# Replacements in a minibinder against PTS sugar transporter subunit IIA

The target is PTS sugar transporter subunit IIA from Leptotrichiaceae.

Target sequence: MKKITDYLKVETVNLNLEAKDKKAVLKELFEQLQNSSEITDKSKCYEDLLEREKLGSTGIGEGFAIPHAKSDFVKELIMTVGISKNPIEYDAVDGKPVNIFFMFLSPNELSQEYLILLAKISRFIREPNFKSELLSAKSKEEIAEILLSKEED

Starting binder sequence: QDDELLREAFELFKELPEDVMRAIERGEENALQNFFLFLLVAREFLEYFREEKERREDDDDDDDDVEDAFREFAVIFREVFELLQ

Structure prediction before any mutation:
């Protein structure tokens, strides 16, 4: 069975997001993944991400957002992480800004893998100290180590 | 293989409604976050069950776990939503 870290494109992780608002951060995060070999049409895949976000904000509160989409223009489930030291206005459900983003894209055919990834991320987000651990990470590899540690708990 | 992943995902998902109800009852600061996580995850499960129902043309025993999960999910969703009214 694949682990959550098997979907993480560690080399794409960005510990210093520069965007200041929702539109900019969605673009910055997508640009982290857009050159991955799994994406077959960057423009259409990005449009699918934007259309999903229009259905309802993925800013789930307490500084987290999980922008995500299913798309015919990605071949495998992939994920990246973005962290901003400055809070970003993201229209989160609690009205507060966001610092930590998990973005993932899935083909429609991998619905079960998509569900398990979402369920695991939601569990990690609910754990104490998860936010502070991520904000204290000093490298892309440390992000991956934190996620692996939480999955093994 | 596919059924095993679905079972794992659903077991992880079922923890979330209990956490939502507990957080709401206790007035925890993370109650809103837990609720919106529940809604977001629940939406994806609902889409999965609808797509799976459309793919399957008959009603056999292999569907019992999927249908049970859908019914349990619908009850939980309504209960959580009514607590927030």
């Amino acid at each position: 069975m694949k682990k959550i870290t098997d979907y993480l494109k560690v080399e794409t992780v960005n510990l210093n997001l520069e965007a200041k608002d929702k539109k900019a951060v969605l673009k910055e995060l997508f640009e982290q993944l857009q050159n991955s070999s799994e994406i077959t049409d960057k423009s259409k895949c990005y449009e699918d991400l934007l259309e999903r976000e229009k259905l309802g904000s993925t800013g789930i509160g307490e500084g987290f957002a999980i922008p995500h989409a299913k798309s015919d223009f990605v071949k495998e489930l992939i994920m990246t992480v973005g962290i901003s030291k400055n809070p970003i206005e993201y229209d989160a459900v609690d009205g507060k800004p966001v610092n930590i983003f998990f973005m993932f894209l899935s083909p429609n055919e991998l619905s079960q893998e998509y569900l398990i990834l979402l369920a695991k991320i939601s569990r990690f987000i609910r754990e104490p100290n998860f936010k502070s651990e991520l904000l204290s990470a000093k490298s892309k590899e440390e992000i991956a180590e934190i996620l692996l540690s939480k999955e093994e708990d | 293989q596919d059924d095993e992943l679905l079972r794992e995902a659903f077991e992880l998902f079922k923890e979330l409604p209990e956490d939502v109800m507990r957080a709401i009852e206790r007035g925890e600061e993370n109650a809103l976050q837990n609720f919106f996580l529940f809604l977001l995850v629940a939406r994806e499960f609902l889409e999965y069950f609808r797509e799976e129902k459309e793919r399957r043309e008959d009603d056999d025993d292999d569907d019992d776990d999927v249908e049970d999960a859908f019914r349990e999910f619908a009850v939980i969703f309504r209960e959580v939503f009514e607590l927030l009214q």

All structures and effects on binding described here are computed predictions, not measurements.

## A9V+Q33L

Predicted affinity falls sharply for A9V+Q33L relative to the starting design, our first parent. In binder helix 1, A9 lies against target L115 and I116, where valine may be too bulky. In helix 2, Q33 hydrogen-bonds to the backbone of target G61, which leucine cannot do. The mutant has no reliable placement, and either replacement could be responsible.

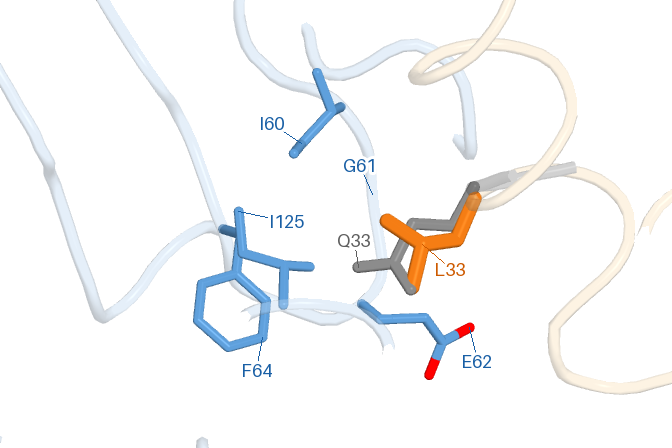
Q33L near target I60, G61 and E62, with the old side chain gray, the new one orange and target residues blue. Each close-up shows one of several predicted models, with close polar atoms joined by dashes; the discussion ignores those that don't recur across predictions.

## E8F

The E8F mutant is expected to be a much weaker binder. Binder E8 touches target M1 and I116 and forms a salt bridge with K120. The phenylalanine version cannot be positioned with confidence; presumably the ring sacrifices the charge pair and fits poorly in its place.

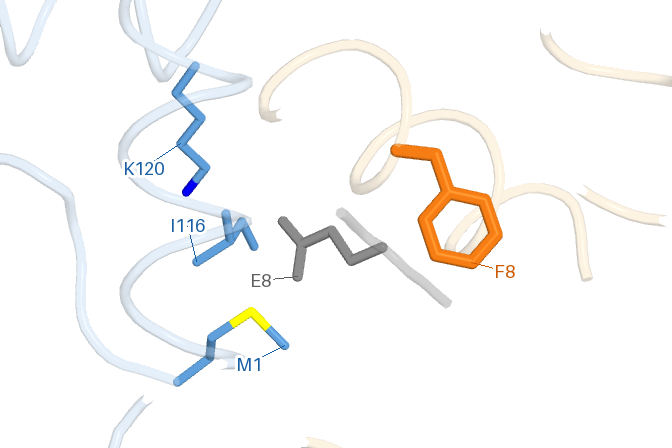
E8F laid onto the parent's pose, with target M1, I116 and K120.

## D3S+Q33K+N34K+E44Y

With D3S+Q33K+N34K+E44Y, predicted affinity decreases greatly. Binder D3 and N34 only graze the target, but E44 hydrogen-bonds to target H68 and lies against Y114 and L118. Tyrosine may crowd that site, and the new lysines could be repelled by target R126. Without a dependable model, these remain guesses.

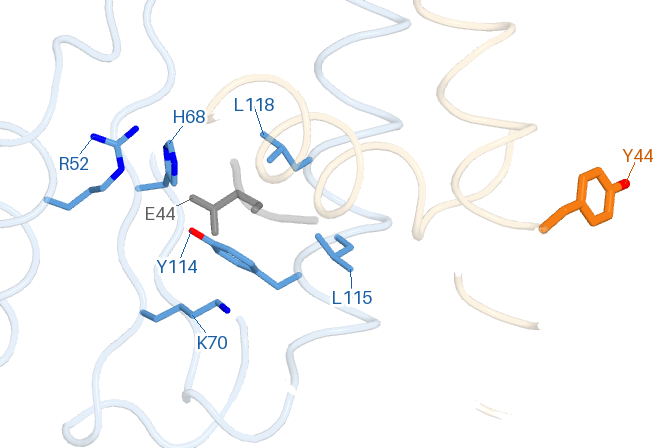
E44Y laid onto the parent's pose, with target H68, Y114 and L118.

## L37S

L37S lowers predicted affinity and leaves the binding position uncertain. Binder L37 sits between target I60, on a loop, and S122, I125 and R126, on a helix. A small polar serine probably leaves this partly hydrophobic space unfilled.

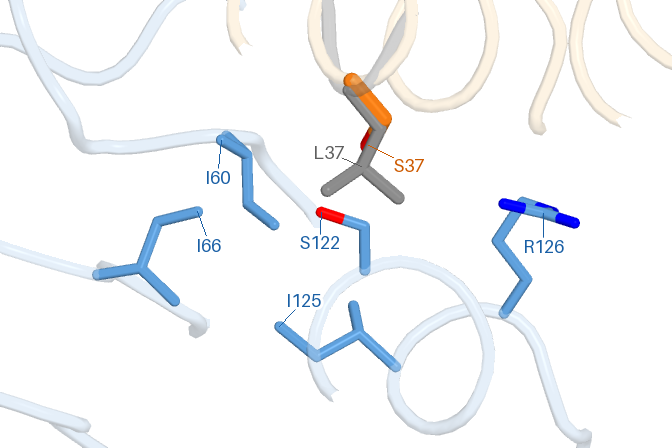
L37S with target I60, S122, I125 and R126.

## Q33N+L40H+R43N+F45A

Predicted affinity falls steeply for Q33N+L40H+R43N+F45A, and no clear binding mode emerges. Binder L40 nestles among target T58, I66, H68 and L118, while F45 covers L115. Making one polar and truncating the other plausibly costs hydrophobic contact, and Q33N shortens a hydrogen-bond donor. Any relief from removing binder R43's positive charge near target R52 is hidden.

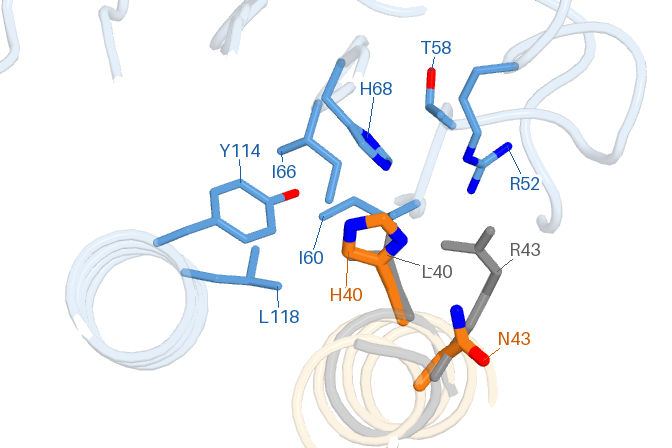
L40H and R43N with target R52, T58, I66, H68 and L118.

## L6F+E15F+Y48H+E51K

L6F+E15F+Y48H+E51K is expected to be a far weaker binder, with no trustworthy pose. Binder L6 touches target Q112, and E15 brushes R123 and R126. Binder Y48 lies over target S111 and L115 and hydrogen-bonds to Q112, which the shorter histidine may not reach. E51K turns a salt bridge with target K70 into a likely repulsion. These effects cannot be separated.

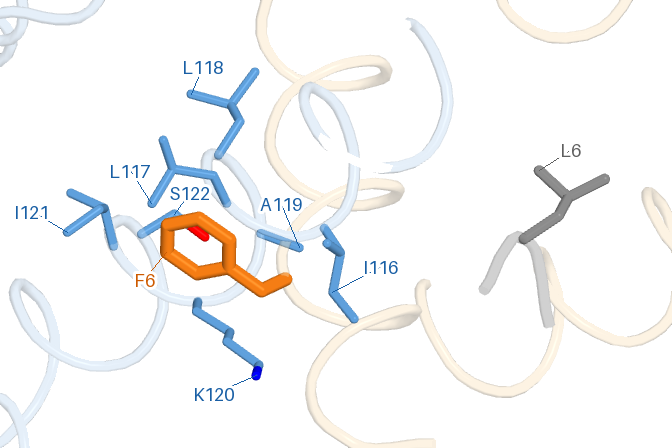
L6F laid onto the parent's pose, with target I116 through S122.

## Q33F

Predicted affinity rises sharply with Q33F. The binder gives up the glutamine's hydrogen bond to target G61, but the ring lies along I60, G61 and E62 and reaches I125. Bridging the target's loop and helix with a broad nonpolar face seems worth more than that bond. Binder L40 also gains target I60, while L32 leaves target D94 and E44 leaves Y114. This mutant becomes the parent.

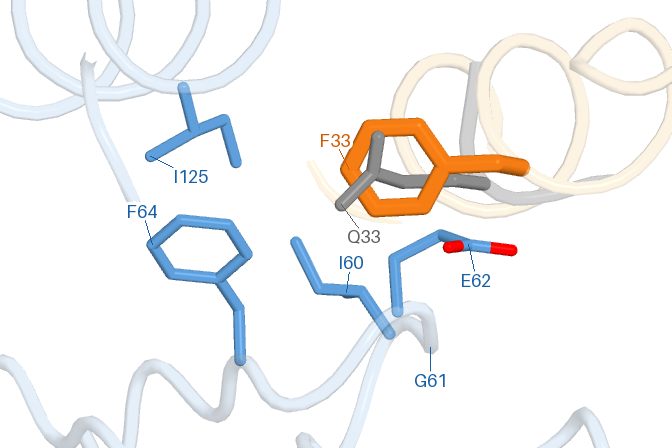
Q33F with target I60, G61, E62 and I125.

## L6I+F13L+E15M+L16Q

For L6I+F13L+E15M+L16Q, predicted affinity decreases markedly. In this parent, binder L6 meets target Q112, F13 skims A119, E15 pairs with R123 and L16 leans on R126. The replacements remove a charge pair and alter the nonpolar face of helix 1, but the complex is too uncertain to show which matters.

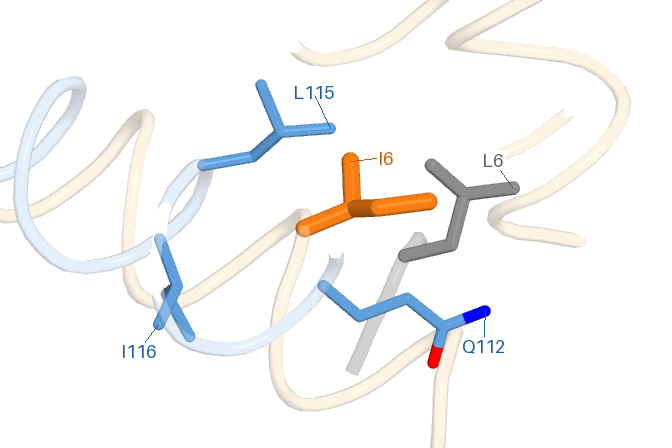
L6I laid onto the parent's pose, with target Q112, L115 and I116.

## L5I+E8D+L12Y+E44K

L5I+E8D+L12Y+E44K brings a large fall in predicted affinity and no convincing placement. Binder E44 now has a salt bridge to target R52 as well as its hydrogen bond to H68, so lysine is a likely mismatch. Tyrosine could also crowd target A119 and K120, where binder L12 rests. The conservative replacements at L5 and E8, near target I116, cannot be judged separately.

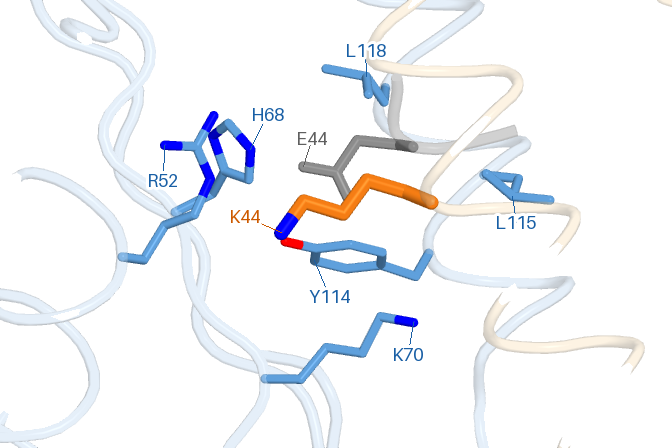
E44K laid onto the parent's pose, with target R52, H68 and L118.

## E15D

E15D is expected to make a much weaker binder, and its position on the target is unresolved. Binder E15 forms a salt bridge with target R123. Aspartate keeps the charge and is only one methylene shorter, so the contacts do not explain so large an effect.

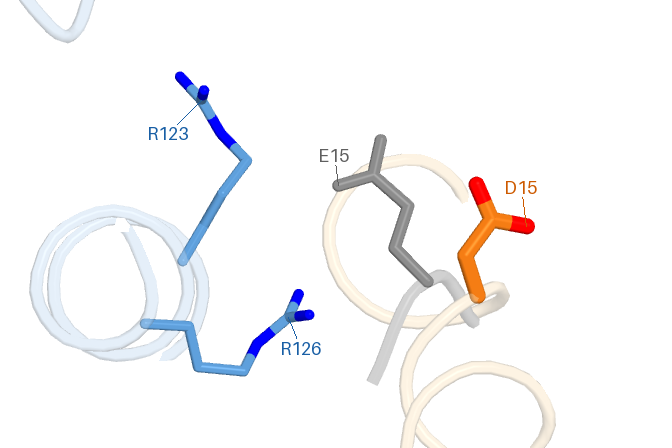
E15D with target R123 and R126.

## A9Y+D19Y+V41T+E44L

Predicted affinity drops heavily with A9Y+D19Y+V41T+E44L. The binder loses the acids that pair with target R126 (D19) and R52 (E44). It also puts a large ring where A9 meets target L115 and I116, and a hydroxyl where V41 meets L118. Any of these could explain why the mutant finds no well-defined pose.

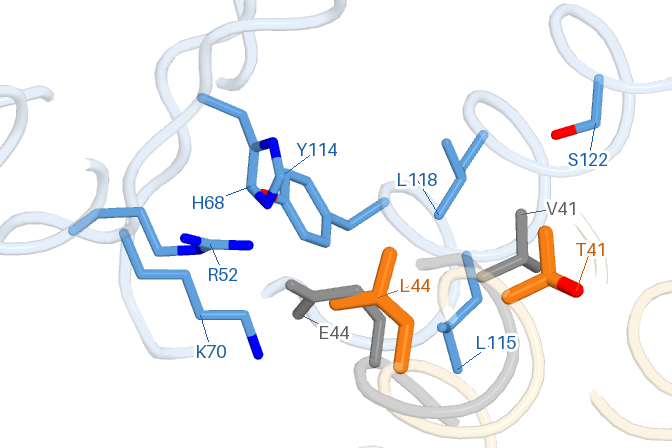
E44L and V41T with target R52, H68 and L118.

## D2R+E15D+F36N+D65A

Predicted affinity increases for D2R+E15D+F36N+D65A. Binder R2 touches target Q112 without D2's backbone hydrogen bond, and L6 loses Q112. Binder N36 keeps the phenylalanine's contact with target V93, and position 65, in helix 3, stays clear of the target. Here D15 does pair with target R123, so the effect of E15D apparently depends on context. The contacts offer no obvious source for the gain. All four replacements pass into the new parent.

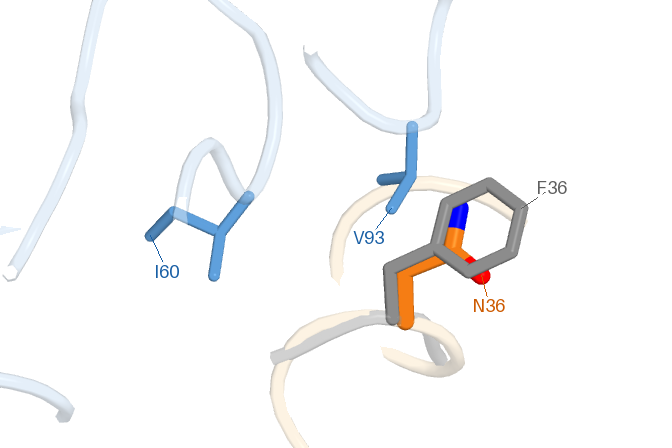
F36N with target I60 and V93.

## L37I

With L37I, predicted affinity falls a long way. The binder's isoleucine keeps target I60, S122 and R126 and even adds I125, but binder L40 loses target L118. Branching close to the backbone may disturb how helix 2 seats. Together with L37S, this suggests that the site needs leucine's shape as well as its hydrophobicity.

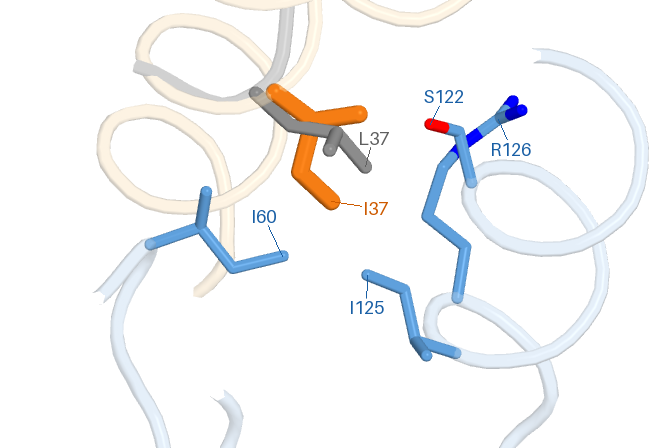
L37I with target I60, S122, I125 and R126.

## L12H+N36S+V41N+Y48V

The L12H+N36S+V41N+Y48V mutant is expected to be a considerably weaker binder. Binder H12 loses the leucine's contact with target R123, S36 trades V93 for I60, and V48 loses Q112 and its hydrogen bond. Binder N41 gains a hydrogen bond to target S122 but puts an amide against L118. Poorer nonpolar packing may outweigh the new contacts, though no replacement is isolated.

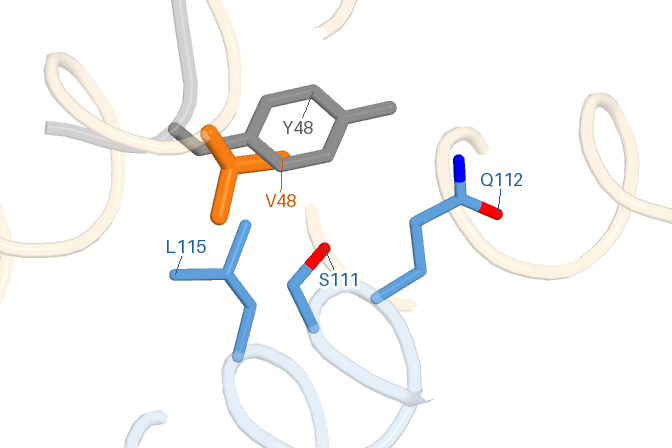
Y48V with target S111, Q112 and L115.

## L16V

L16V causes a large decrease in predicted affinity. Binder L16 rests against target R126, whereas the shorter valine makes no lasting contact. Binder L5 also loses target I116, and L40 loses L118, suggesting that the leucine helps seat both helices.

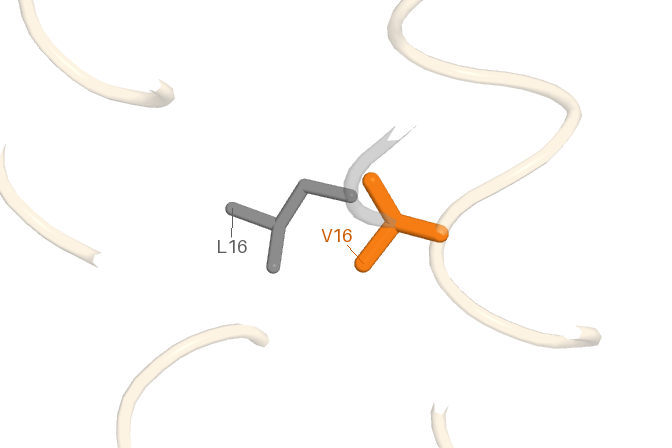
L16V with the old binder laid onto the new pose and no target residue close enough to draw.

## D15E+P17A

Predicted affinity rises with D15E+P17A. The restored binder E15 pairs with target R123, as aspartate did, and neither proline nor alanine at 17 holds a target contact. Binder R2 gains a backbone hydrogen bond to target Q112, while L12 loses R123 and L40 loses L118, so that last loss is not always costly. Removing a proline may steady helix 1, but either replacement could deserve the credit. Both are carried forward.

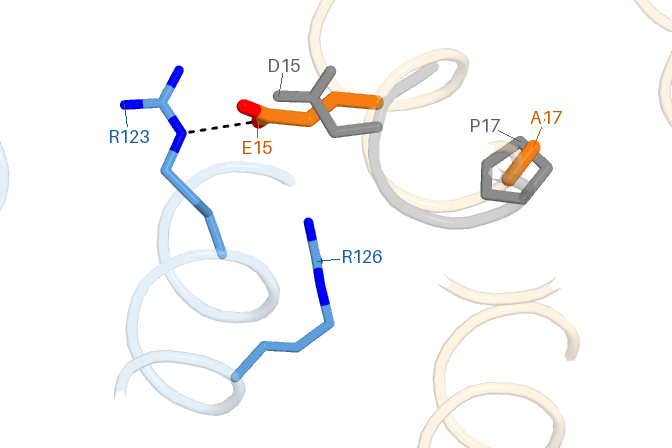
D15E and P17A with target R123 and R126.

## L32R+E57R

L32R+E57R leaves predicted affinity essentially unchanged. Binder positions 32, in helix 2, and 57, in a loop, make no persistent target contact before or after, which probably explains the tolerance. The parent is retained.

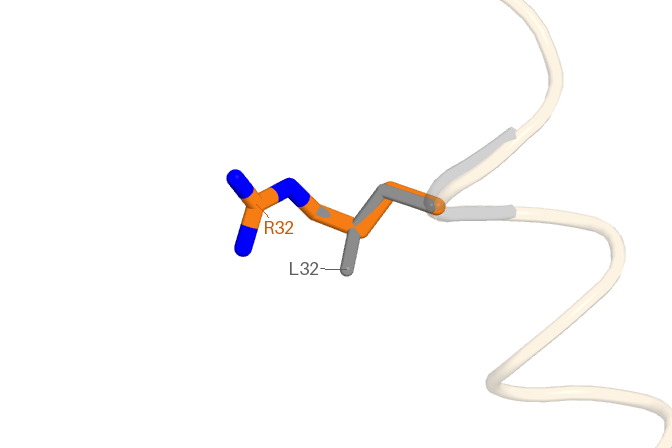
L32R, with no target residue close enough to draw.

## E15D+N34K

For E15D+N34K, predicted affinity holds about level. Binder D15 loses the salt bridge to target R123 and only brushes R126, while binder K34 and D19 make closer contact with R126. Either these effects offset each other or the bridge matters little here. Neither replacement is kept.

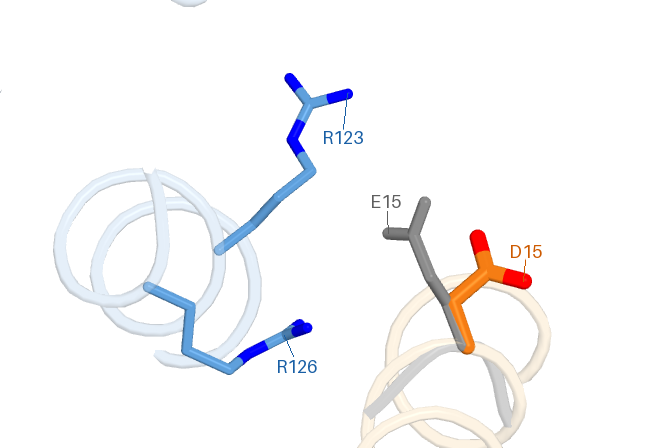
E15D with target R123 and R126.

## E4P+E15Q+R43M+F45L

Predicted affinity decreases with E4P+E15Q+R43M+F45L. Binder Q15 cannot form the salt bridge to target R123. Binder M43 escapes the like charge of target R52 but loses L55, and L40 loses T58. Binder L45 still touches target L115, and position 4 stays off the interface, though proline could disturb helix 1. No single cause stands out.

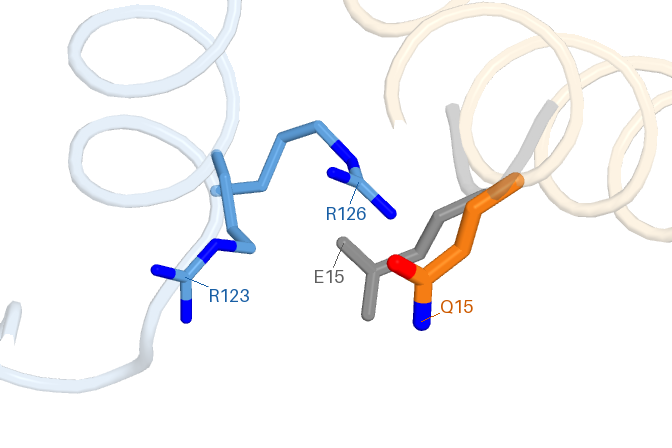
E15Q with target R123 and R126.

## The final design

The best design is the parent produced by D15E+P17A, which differs from the start by D2R+P17A+Q33F+F36N+D65A. Its interface is confidently modelled, and it is expected to be a much stronger binder than the starting design.

Final binder sequence: QRDELLREAFELFKELAEDVMRAIERGEENALFNFNLFLLVAREFLEYFREEKERREDDDDDDDAVEDAFREFAVIFREVFELLQ

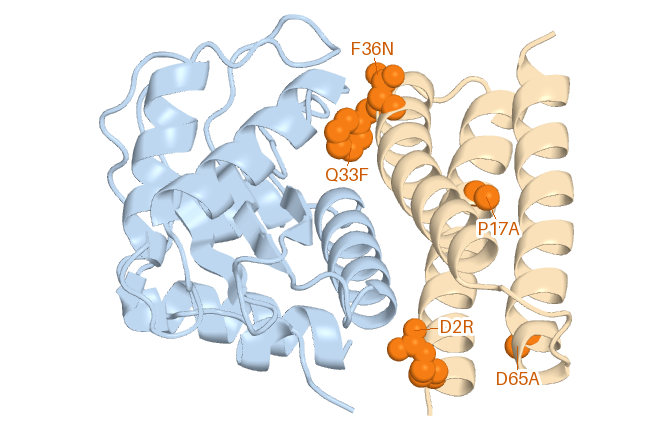
The final complex, with the target pale blue, the binder pale orange and side chains that differ from the start as orange spheres.

## What this target wants

The predictions favor two binder helices presenting well-fitted nonpolar side chains to the target's S111–R126 helix and the loop around I60. The clearest preferences come from single replacements: phenylalanine at binder 33 to span target I60 and I125, leucine at 37 between I60 and S122, leucine at 16 against R126, and glutamate rather than phenylalanine at 8, beside K120.

Evidence from combined replacements is less direct. It favors keeping binder A9 small, L12, L40, V41 and F45 hydrophobic, and Y48 able to hydrogen-bond to target Q112. Acids suit the target's basic residues, with binder E15 facing R123, D19 facing R126, E44 facing R52 and H68, and E51 facing K70. Aspartate at 15 gives inconsistent results, so glutamate looks safer.

The predictions argue against shortening or β-branching the leucines at 16 and 37, crowding position 9, or reversing the acidic charges. Binder positions 32 and 57, which make no steady target contact, appear to leave more freedom.